Nanobody variants against a colicin D immunity protein domain

The binder covers a largely helical surface, edged by loops, that mixes charged side chains with exposed aromatic rings. This surface belongs to a colicin D immunity protein domain-containing protein from unclassified Chloroflexota, and the sequence may be just one domain of it. Every structure and every effect on binding here is a computed prediction, not a measurement.

Target sequence: MRPDDPRFATFPRETGPAQLRWFILQTAKGVLSIQEFLADFRSLHEAIERAGAPEYASPQEAKAIWDVLWAVEFCSPDISKEENPEDWYIPEEVLTIVRRSAEKLER

Starting nanobody: QVQLQESGGGLVQPGGSLRLSCAASGSTISGNSVGWYRQAPGKQREPVAISRDDGTILYAEPVKGRFTISRDNAQNKVYLQMNSLKPEDTAVYYCWLLVAERRLSSWGQGTQVTVSS

The two are predicted to dock like this:
Amino acid sequence: MRPDDPRFATFPRETGPAQLRWFILQTAKGVLSIQEFLADFRSLHEAIERAGAPEYASPQEAKAIWDVLWAVEFCSPDISKEENPEDWYIPEEVLTIVRRSAEKLER
Amino acid sequence: QVQLQESGGGLVQPGGSLRLSCAASGSTISGNSVGWYRQAPGKQREPVAISRDDGTILYAEPVKGRFTISRDNAQNKVYLQMNSLKPEDTAVYYCWLLVAERRLSSWGQGTQVTVSS
């Protein structure tokens, strides 16, 4: 949370899935960079899980967020150093997945 | 070199249960993310469960409430308890281990789960 950053003026205050949804939507719009997203998204999800099991608004929302969480878990900042490069996403591929999930979340 | 060996798959009727086991060698599971994914014929890999290195657990929506991931750090094993199995759960199930400091992905050989009457 960055309370002095004007990009975060609309960040949901309640801990829960709306915060994950917000991060996905702002990154898909280019308001947050993919690097900022990759730095914070996993930690945000961990904090939400520790606060309690979140209730997603629908199975569609849960799936859209899950696809992003999976991509983030297997994103490599330097794919040339990986033993099996084909098993990893690069940040640009994660951004593509973020944009697909944002489309599903806005429907 | 990290090696993973899955076991516990088989043929089961709808509503049945199976417990998958994954024995890891060459690296410890303690302090690392571990999990399961599955792949049905002609479909993309689908994540099933993640047990993160910080202790948080994530399940794919179709399996929530039916599947339980667990670890035994002392035995270096990962488990997937699968209850209330459905034909849609038919797939090869793979264990994986992500070594955090090296960001290596390790995939097991897989174990077939078939849910059919």
């Amino acid at each position: 949370m960055r309370p002095d950053d004007p990009r975060f003026a609309t960040f949901p205050r309640e801990t829960g899935p709306a915060q994950l949804r917000w991060f996905i939507l702002q990154t898909a719009k280019g308001v947050l960079s993919i690097q900022e997203f990759l730095a914070d998204f996993r930690s945000l999800h961990e904090a939400i899980e520790r606060a309690g099991a979140p209730e997603y608004a629908s199975p569609q929302e849960a799936k859209a967020i899950w696809d992003v969480l999976w991509a983030v878990e297997f994103c490599s900042p330097d794919i040339s150093k990986e033993e099996n490069p084909e098993d990893w996403y690069i940040p640009e591929e994660v951004l593509t997945i973020v944009r697909r999930s944002a489309e599903k979340l806005e429907r | 070199q990290v090696q993973l060996q899955e076991s516990g798959g088989g043929l089961v009727q709808p509503g049945g249960s199976l417990r998958l086991s994954c024995a890891a060698s060459g690296s410890t599971i303690s302090g690392n993310s571990v999990g399961w994914y599955r792949q049905a014929p002609g479909k993309q890999r689908e994540p099933v469960a993640i047990s993160r290195d910080d202790g948080t657990i994530l399940y794919a929506e179709p399996v929530k409430g039916r599947f339980t991931i667990s670890r035994d750090n002392a035995q270096n094993k990962v488990y997937l308890q699968m209850n209330s199995l459905k034909p849609e759960d038919t797939a090869v199930y793979y264990c994986w281990l992500l070594v955090a400091e090296r960001r290596l992905s390790s995939w097991g050989q897989g174990t077939q789960v078939t849910v059919s009457s």

Numbering runs sequentially along each chain, with no antibody scheme. The starting nanobody meets the target through its binding loops, CDR1, CDR2 and CDR3, and part of its framework. Each variant is built on the running best and compared with it.

Q: Can you tell me whether predicted binding gets worse or better with p.Tyr59Trp?

A: Most likely neither. The binder's Tyr59, in CDR2, only grazes target Trp66, so it may have little to lose. The tryptophan variant cannot be placed reliably on the target, which leaves that explanation uncertain. The starting design remains the running best.

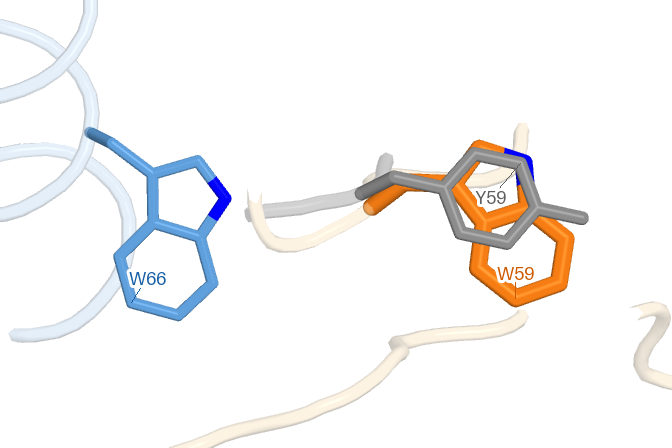
The p.Tyr59Trp swap beside target Trp66, with the old side chain gray, the new one orange and target residues blue. Only one of the repeated predictions is pictured each time, with dashes for its possible hydrogen bonds; the text goes by what most predictions agree on, which may be fewer bonds.

Q: If we swap in p.Leu58Trp, is the binder expected to hold on any differently?

A: Yes, it is predicted to lose hold. The binder's Leu58, in CDR2, nestles against target His45, Trp66 and Leu69. A bulky indole ring may not fit among them, though the variant yields no dependable structure to confirm a clash. Leu58 stays.

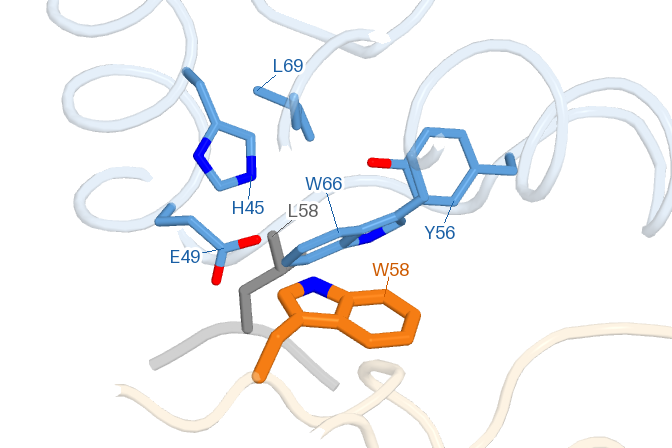
The p.Leu58Trp swap with target His45, Glu49, Tyr56, Trp66 and Leu69.

Q: What happens to predicted binding with p.Thr56Ile?

A: It likely goes up by a large margin. The binder's Thr56, in CDR2, merely brushes target Glu46 and Glu49, whereas isoleucine rests against Glu49 and Arg50. Charged side chains have greasy carbon stems, and covering these plausibly explains the gain.

Elsewhere, binder Tyr37 meets target Trp70, binder Arg45 loses its salt bridge to target Asp87, and binder Arg52 trades its salt bridge to target Glu73 for simple packing. Binder Asp53 is also no longer near the like charge of target Glu46. This variant becomes the running best.

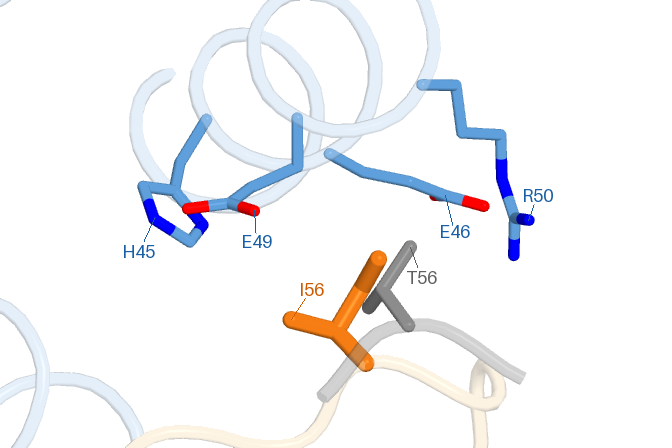
The p.Thr56Ile swap with target His45, Glu46, Glu49 and Arg50.

Q: How does p.Asp53Glu alter the binder's modelled recognition of the target?

A: Recognition is predicted to worsen. Either acid at this CDR2 position forms a salt bridge with target Arg42, but the longer glutamate also approaches the negative charge of target Glu73. Repulsion may contribute in this setting, though proximity alone does not establish a penalty. The swap is set aside.

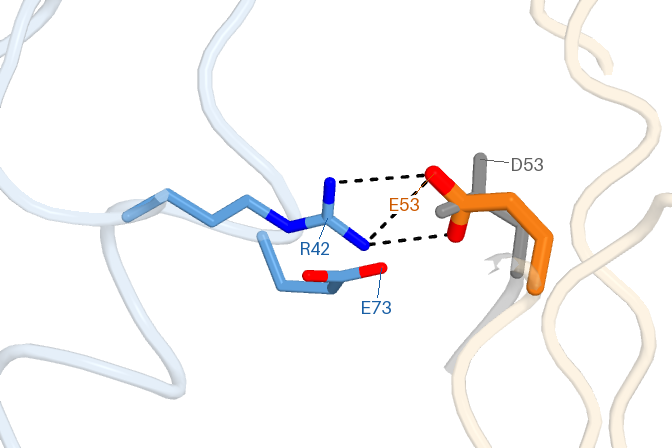
The p.Asp53Glu swap with target Arg42 and Glu73.

Q: Tell me whether p.Arg52Lys leaves predicted binding better or worse than the running best.

A: Far worse. The binder's Arg52, in CDR2, hydrogen-bonds to target His45 and lies against Glu73, despite the positive Arg42 nearby. Lysine keeps the charge, yet no convincing complex emerges. This spot may suit arginine's broad, flat tip, which can donate hydrogen bonds in several directions. Arg52 stays.

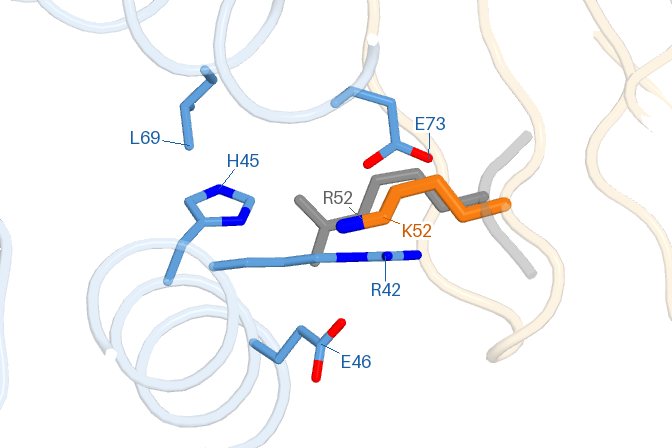
The p.Arg52Lys swap with target Arg42, His45, Glu46, Leu69 and Glu73.

Q: Can you tell me whether predicted binding gets worse or better with p.Asp54Ser?

A: Most likely neither. The binder's Asp54, in CDR2, presses against target Glu46, acid beside acid. Serine replaces that contact with a hydrogen bond and keeps the backbone hydrogen bond to target Arg50, while binder Arg52 gains salt bridges to target Glu46 and Glu73. The lost packing at position 54 may offset the friendlier electrostatics. The running best is unchanged.

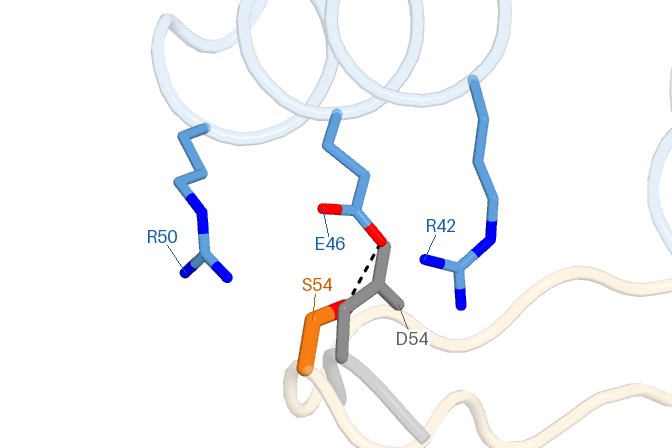
The p.Asp54Ser swap with target Arg42, Glu46 and Arg50.

Q: If we swap in p.Arg52Tyr, is the binder expected to hold on any differently?

A: Not really; the predicted hold is about the same. However, the binder settles in a different orientation. Where arginine meets target His45 and Glu73, tyrosine leans on target Trp70. The tie therefore seems to reflect another way of docking, and does not show that tyrosine can do arginine's job. The swap is not kept.

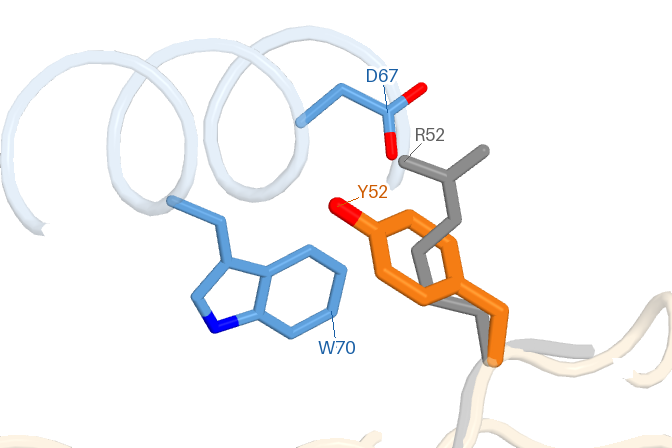
The p.Arg52Tyr swap with target Asp67 and Trp70, the old binder laid onto the new pose.

Q: What happens to predicted binding with p.Asp54Trp + p.Leu98Ile + p.Arg102Glu + p.Arg103Tyr?

A: It likely drops sharply. Binder Asp54 contacts target Glu46 and Arg50. In CDR3, Leu98 lies against target Glu73, Phe74 and Trp88, Arg102 skims target Glu82, and Arg103 hydrogen-bonds to the backbone of target Cys75 while touching Pro77 and Trp88. The variant has no trustworthy bound structure. Losing positive charge beside an acidic loop could hurt, as could the altered shapes, but no single swap can be blamed. None is kept.

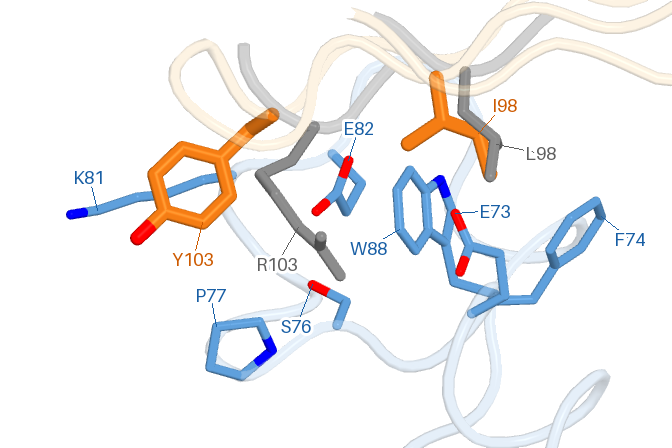
The p.Arg103Tyr and p.Leu98Ile swaps with target Glu73, Phe74, Ser76, Pro77, Lys81, Glu82 and Trp88.

Q: How does p.Ser105Glu alter the binder's modelled recognition of the target?

A: Recognition is predicted to worsen greatly. The binder's small Ser105, in CDR3, sits against target Trp88, and with glutamate the complex cannot be modelled with confidence. A longer, negative side chain may crowd that ring or repel nearby target Asp87. Ser105 stays.

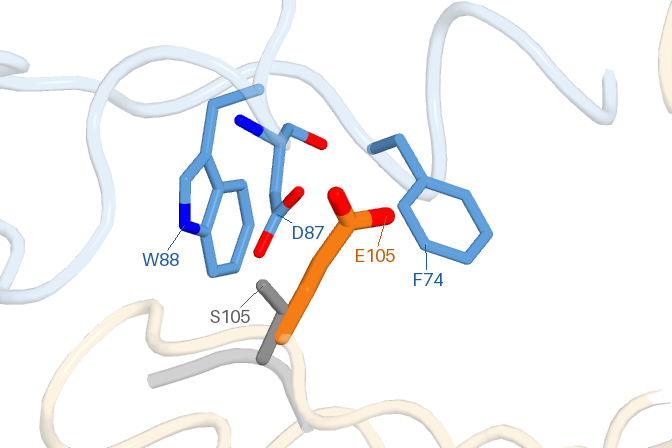
The p.Ser105Glu swap with target Phe74, Asp87 and Trp88, the variant laid onto the earlier design's pose.

Q: Tell me whether p.Asp54Thr leaves predicted binding better or worse than the running best.

A: Better. Like serine, threonine removes the binder's negative charge beside target Glu46, hydrogen-bonds to that residue and preserves the backbone bond to target Arg50. It also keeps the packing against Glu46, so its extra methyl group may be what separates it from serine.

Binder Arg52 again gains salt bridges to target Glu46 and Glu73. Binder Arg103 leaves target Cys75 and Trp88 for Glu82, and binder Tyr37 parts from target Trp70. This variant is the new running best.

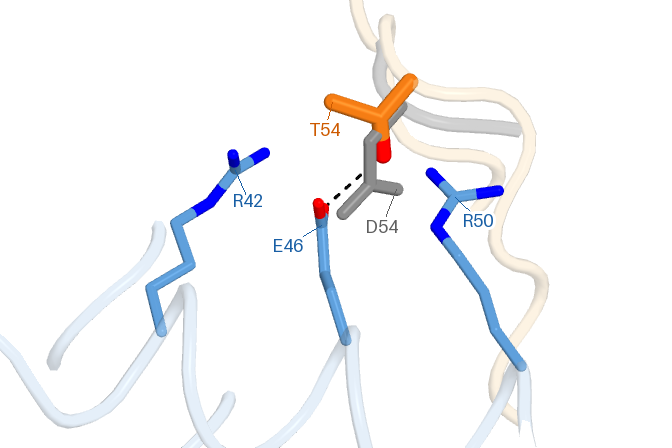
The p.Asp54Thr swap with target Arg42, Glu46 and Arg50.

Q: Can you tell me whether predicted binding gets worse or better with p.Asp53Glu, now that Thr54 is in place?

A: Most likely neither. As before, the binder's glutamate keeps aspartate's salt bridge to target Arg42 and comes near target Glu73. These contacts do not explain why the earlier penalty disappears, but the effect seems to depend on the surrounding sequence. The running best stands.

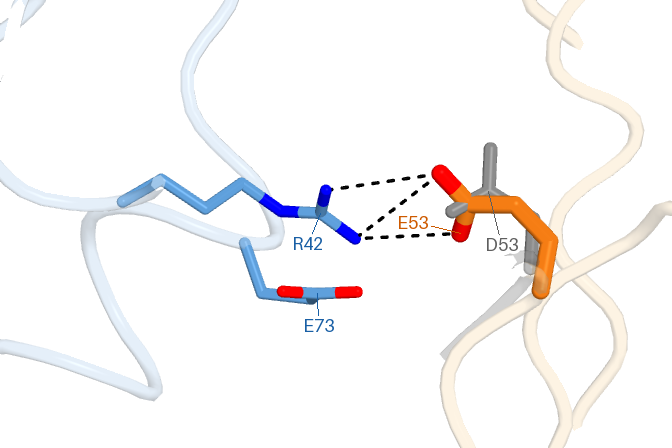
The p.Asp53Glu swap with target Arg42 and Glu73.

Q: If we swap in p.Ser33Val + p.Arg52Leu + p.Leu98Thr + p.Arg103Gly, is the binder expected to hold on any differently?

A: Yes, the predicted hold is much weaker. Binder Ser33, in CDR1, hydrogen-bonds to target Glu73, and Arg52 bonds to target His45, Glu46 and Glu73. Binder Leu98 touches target Trp88, while Arg103 has a hydrogen bond to target Ser76 and a salt bridge to Glu82. Valine, leucine and glycine cannot supply those polar side-chain bonds, and threonine offers less greasy surface. With no reliable complex, the individual costs cannot be separated, and all are dropped.

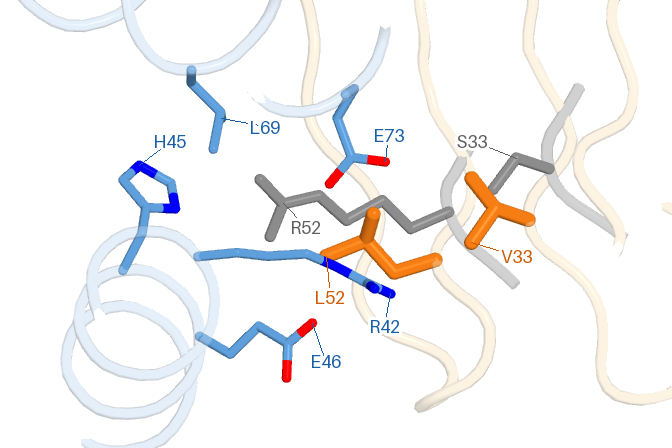
The p.Arg52Leu and p.Ser33Val swaps with target Arg42, His45, Glu46, Leu69 and Glu73.

Q: What happens to predicted binding with p.Ser105Ala?

A: It likely stays put. In the running best, binder Ser105 touches and hydrogen-bonds to target Asp87, with a backbone hydrogen bond to target Asn84. Alanine gives these up and settles against target Trp88. Small size may matter more here than a hydroxyl group, which would also fit the glutamate result. Serine remains.

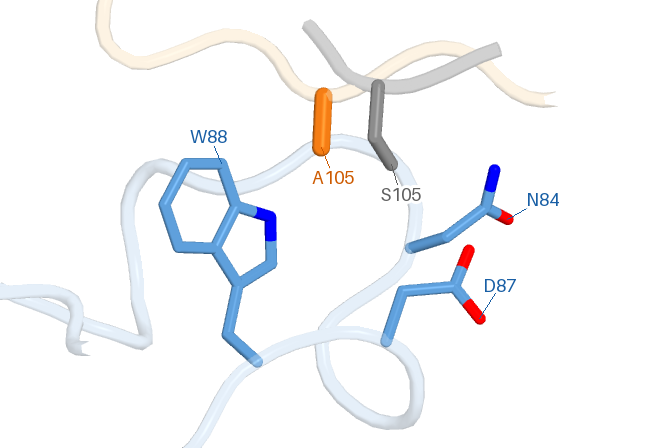
The p.Ser105Ala swap with target Asn84, Asp87 and Trp88.

Q: How does p.Arg52Phe + p.Leu98Ile + p.Arg102Gln + p.Arg103Tyr alter the binder's modelled recognition of the target?

A: Predicted recognition deteriorates markedly. The binder loses the charges that pair Arg52 with target Glu46 and Glu73, and Arg103 with target Glu82. Leu98, next to target Trp88, changes shape, and Arg102, only faintly in contact with target Glu83, turns neutral. No credible docking results. Lost salt bridges are a plausible cause, but no swap is isolated here, and none is carried forward.

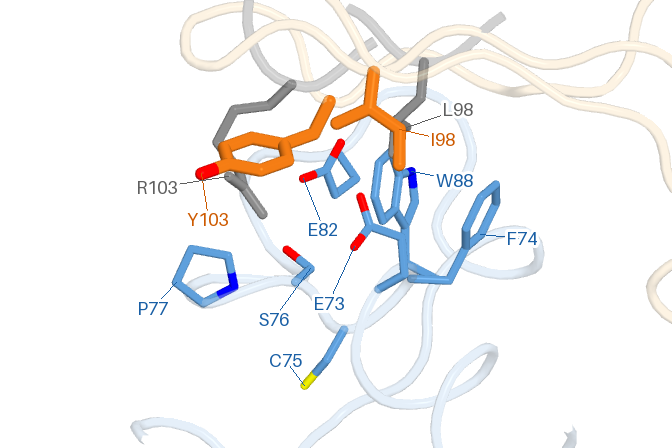
The p.Arg103Tyr and p.Leu98Ile swaps with target Glu73, Phe74, Cys75, Ser76, Pro77, Glu82 and Trp88.

Q: Tell me whether p.Arg52Ser leaves predicted binding better or worse than the running best.

A: Much worse. The binder's Arg52 lies among target Arg42, Glu46 and Glu73, bridging the acids and hydrogen-bonding to His45. Serine is uncharged and probably too short to span that space, although its contacts cannot be modelled reliably. Arginine is retained.

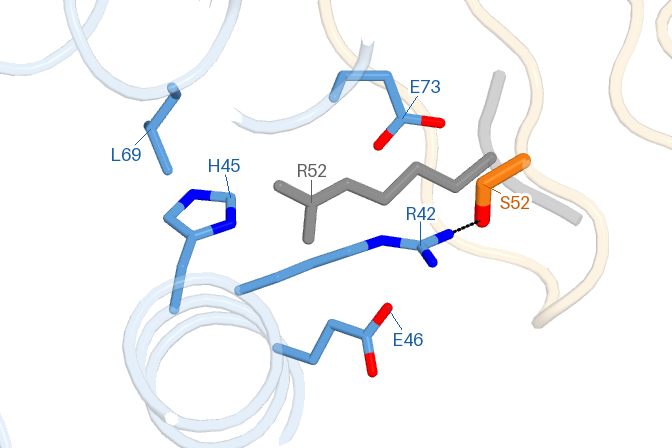
The p.Arg52Ser swap with target Arg42, His45, Glu46, Leu69 and Glu73.

Q: Can you tell me whether predicted binding gets worse or better with p.Asp53Glu + p.Leu58Val + p.Tyr59Phe + p.Ser105Ala?

A: Better, most likely. Binder Glu53 keeps the salt bridge to target Arg42 while nearing Glu73. Val58 retains leucine's contact with target Trp66 but releases His45 and Glu49, and Phe59 grazes Trp66 just as tyrosine does. Ala105 gives up serine's hydrogen bonds and lies against target Asp87 and Trp88. Elsewhere, binder Leu98 gains contact with target Glu73, and binder Arg102 forms a salt bridge with target Glu83.

The swaps at 53 and 105 are each about neutral alone on this background, while Val58 and Phe59 have no separate test. The credit therefore goes to the combination, which becomes the running best.

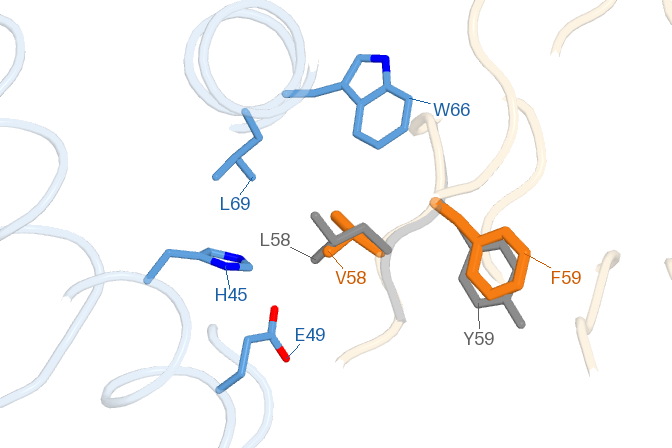
The p.Leu58Val and p.Tyr59Phe swaps with target His45, Glu49, Trp66 and Leu69.

Q: If we swap in p.Arg52Glu, is the binder expected to hold on any differently?

A: Yes, it is predicted to lose much of its hold. The binder's arginine forms salt bridges with target Glu46 and Glu73, so reversing its charge would put an acid between acids. Repulsion and lost bonds probably both contribute, though the variant's placement is too uncertain to show this. The swap is discarded.

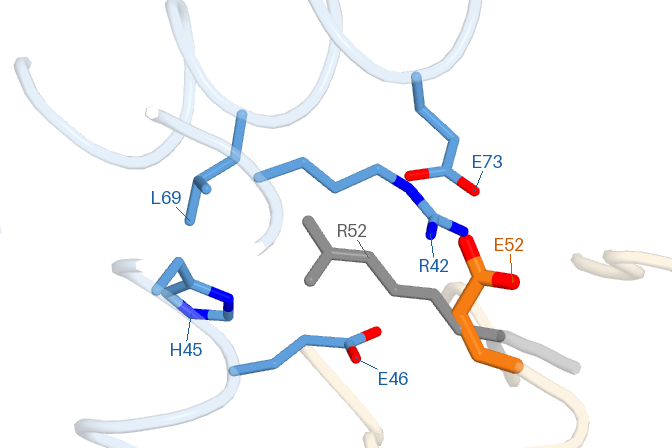
The p.Arg52Glu swap with target Arg42, His45, Glu46, Leu69 and Glu73, the variant laid onto the earlier design's pose.

The best design overall carries p.Asp53Glu + p.Asp54Thr + p.Thr56Ile + p.Leu58Val + p.Tyr59Phe + p.Ser105Ala. It is predicted to bind far better than the starting nanobody, and its interface is modelled with confidence.

Final nanobody: QVQLQESGGGLVQPGGSLRLSCAASGSTISGNSVGWYRQAPGKQREPVAISRETGIIVFAEPVKGRFTISRDNAQNKVYLQMNSLKPEDTAVYYCWLLVAERRLASWGQGTQVTVSS

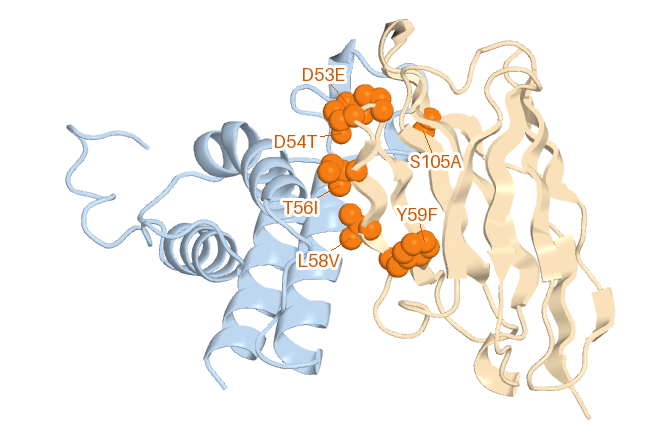
The whole final complex, with the target pale blue, the binder pale orange and the side chains that differ from the start as orange spheres.

Against this target, the predictions favor a CDR2 matched to the charged helical surface. They favor arginine at binder position 52, reaching target His45, Glu46 and Glu73, and threonine at 54, both bonding to and resting against Glu46. Isoleucine at 56, over target Glu49 and Arg50, gives the largest single gain. An acid at 53 pairs with target Arg42 and serine at 33 bonds to Glu73, though neither is shown to be essential.

The target's aromatic patch of Trp66, Trp70, Phe74 and Trp88 is covered by the binder's hydrophobic Pro47, Ile50, Val58, Trp96, Leu98 and Trp107. The predictions favor a modest aliphatic side chain at 58 and a small, uncharged one at 105. Binder Arg102 and Arg103 complement target Glu83 and Glu82, although neither is tested alone.

The predictions weigh against tryptophan at 58, glutamate at 105, and lysine, serine or glutamate at 52, where tyrosine breaks even only with a different docking. They also disfavor the tested combinations that remove several of the binder's arginines while altering Leu98.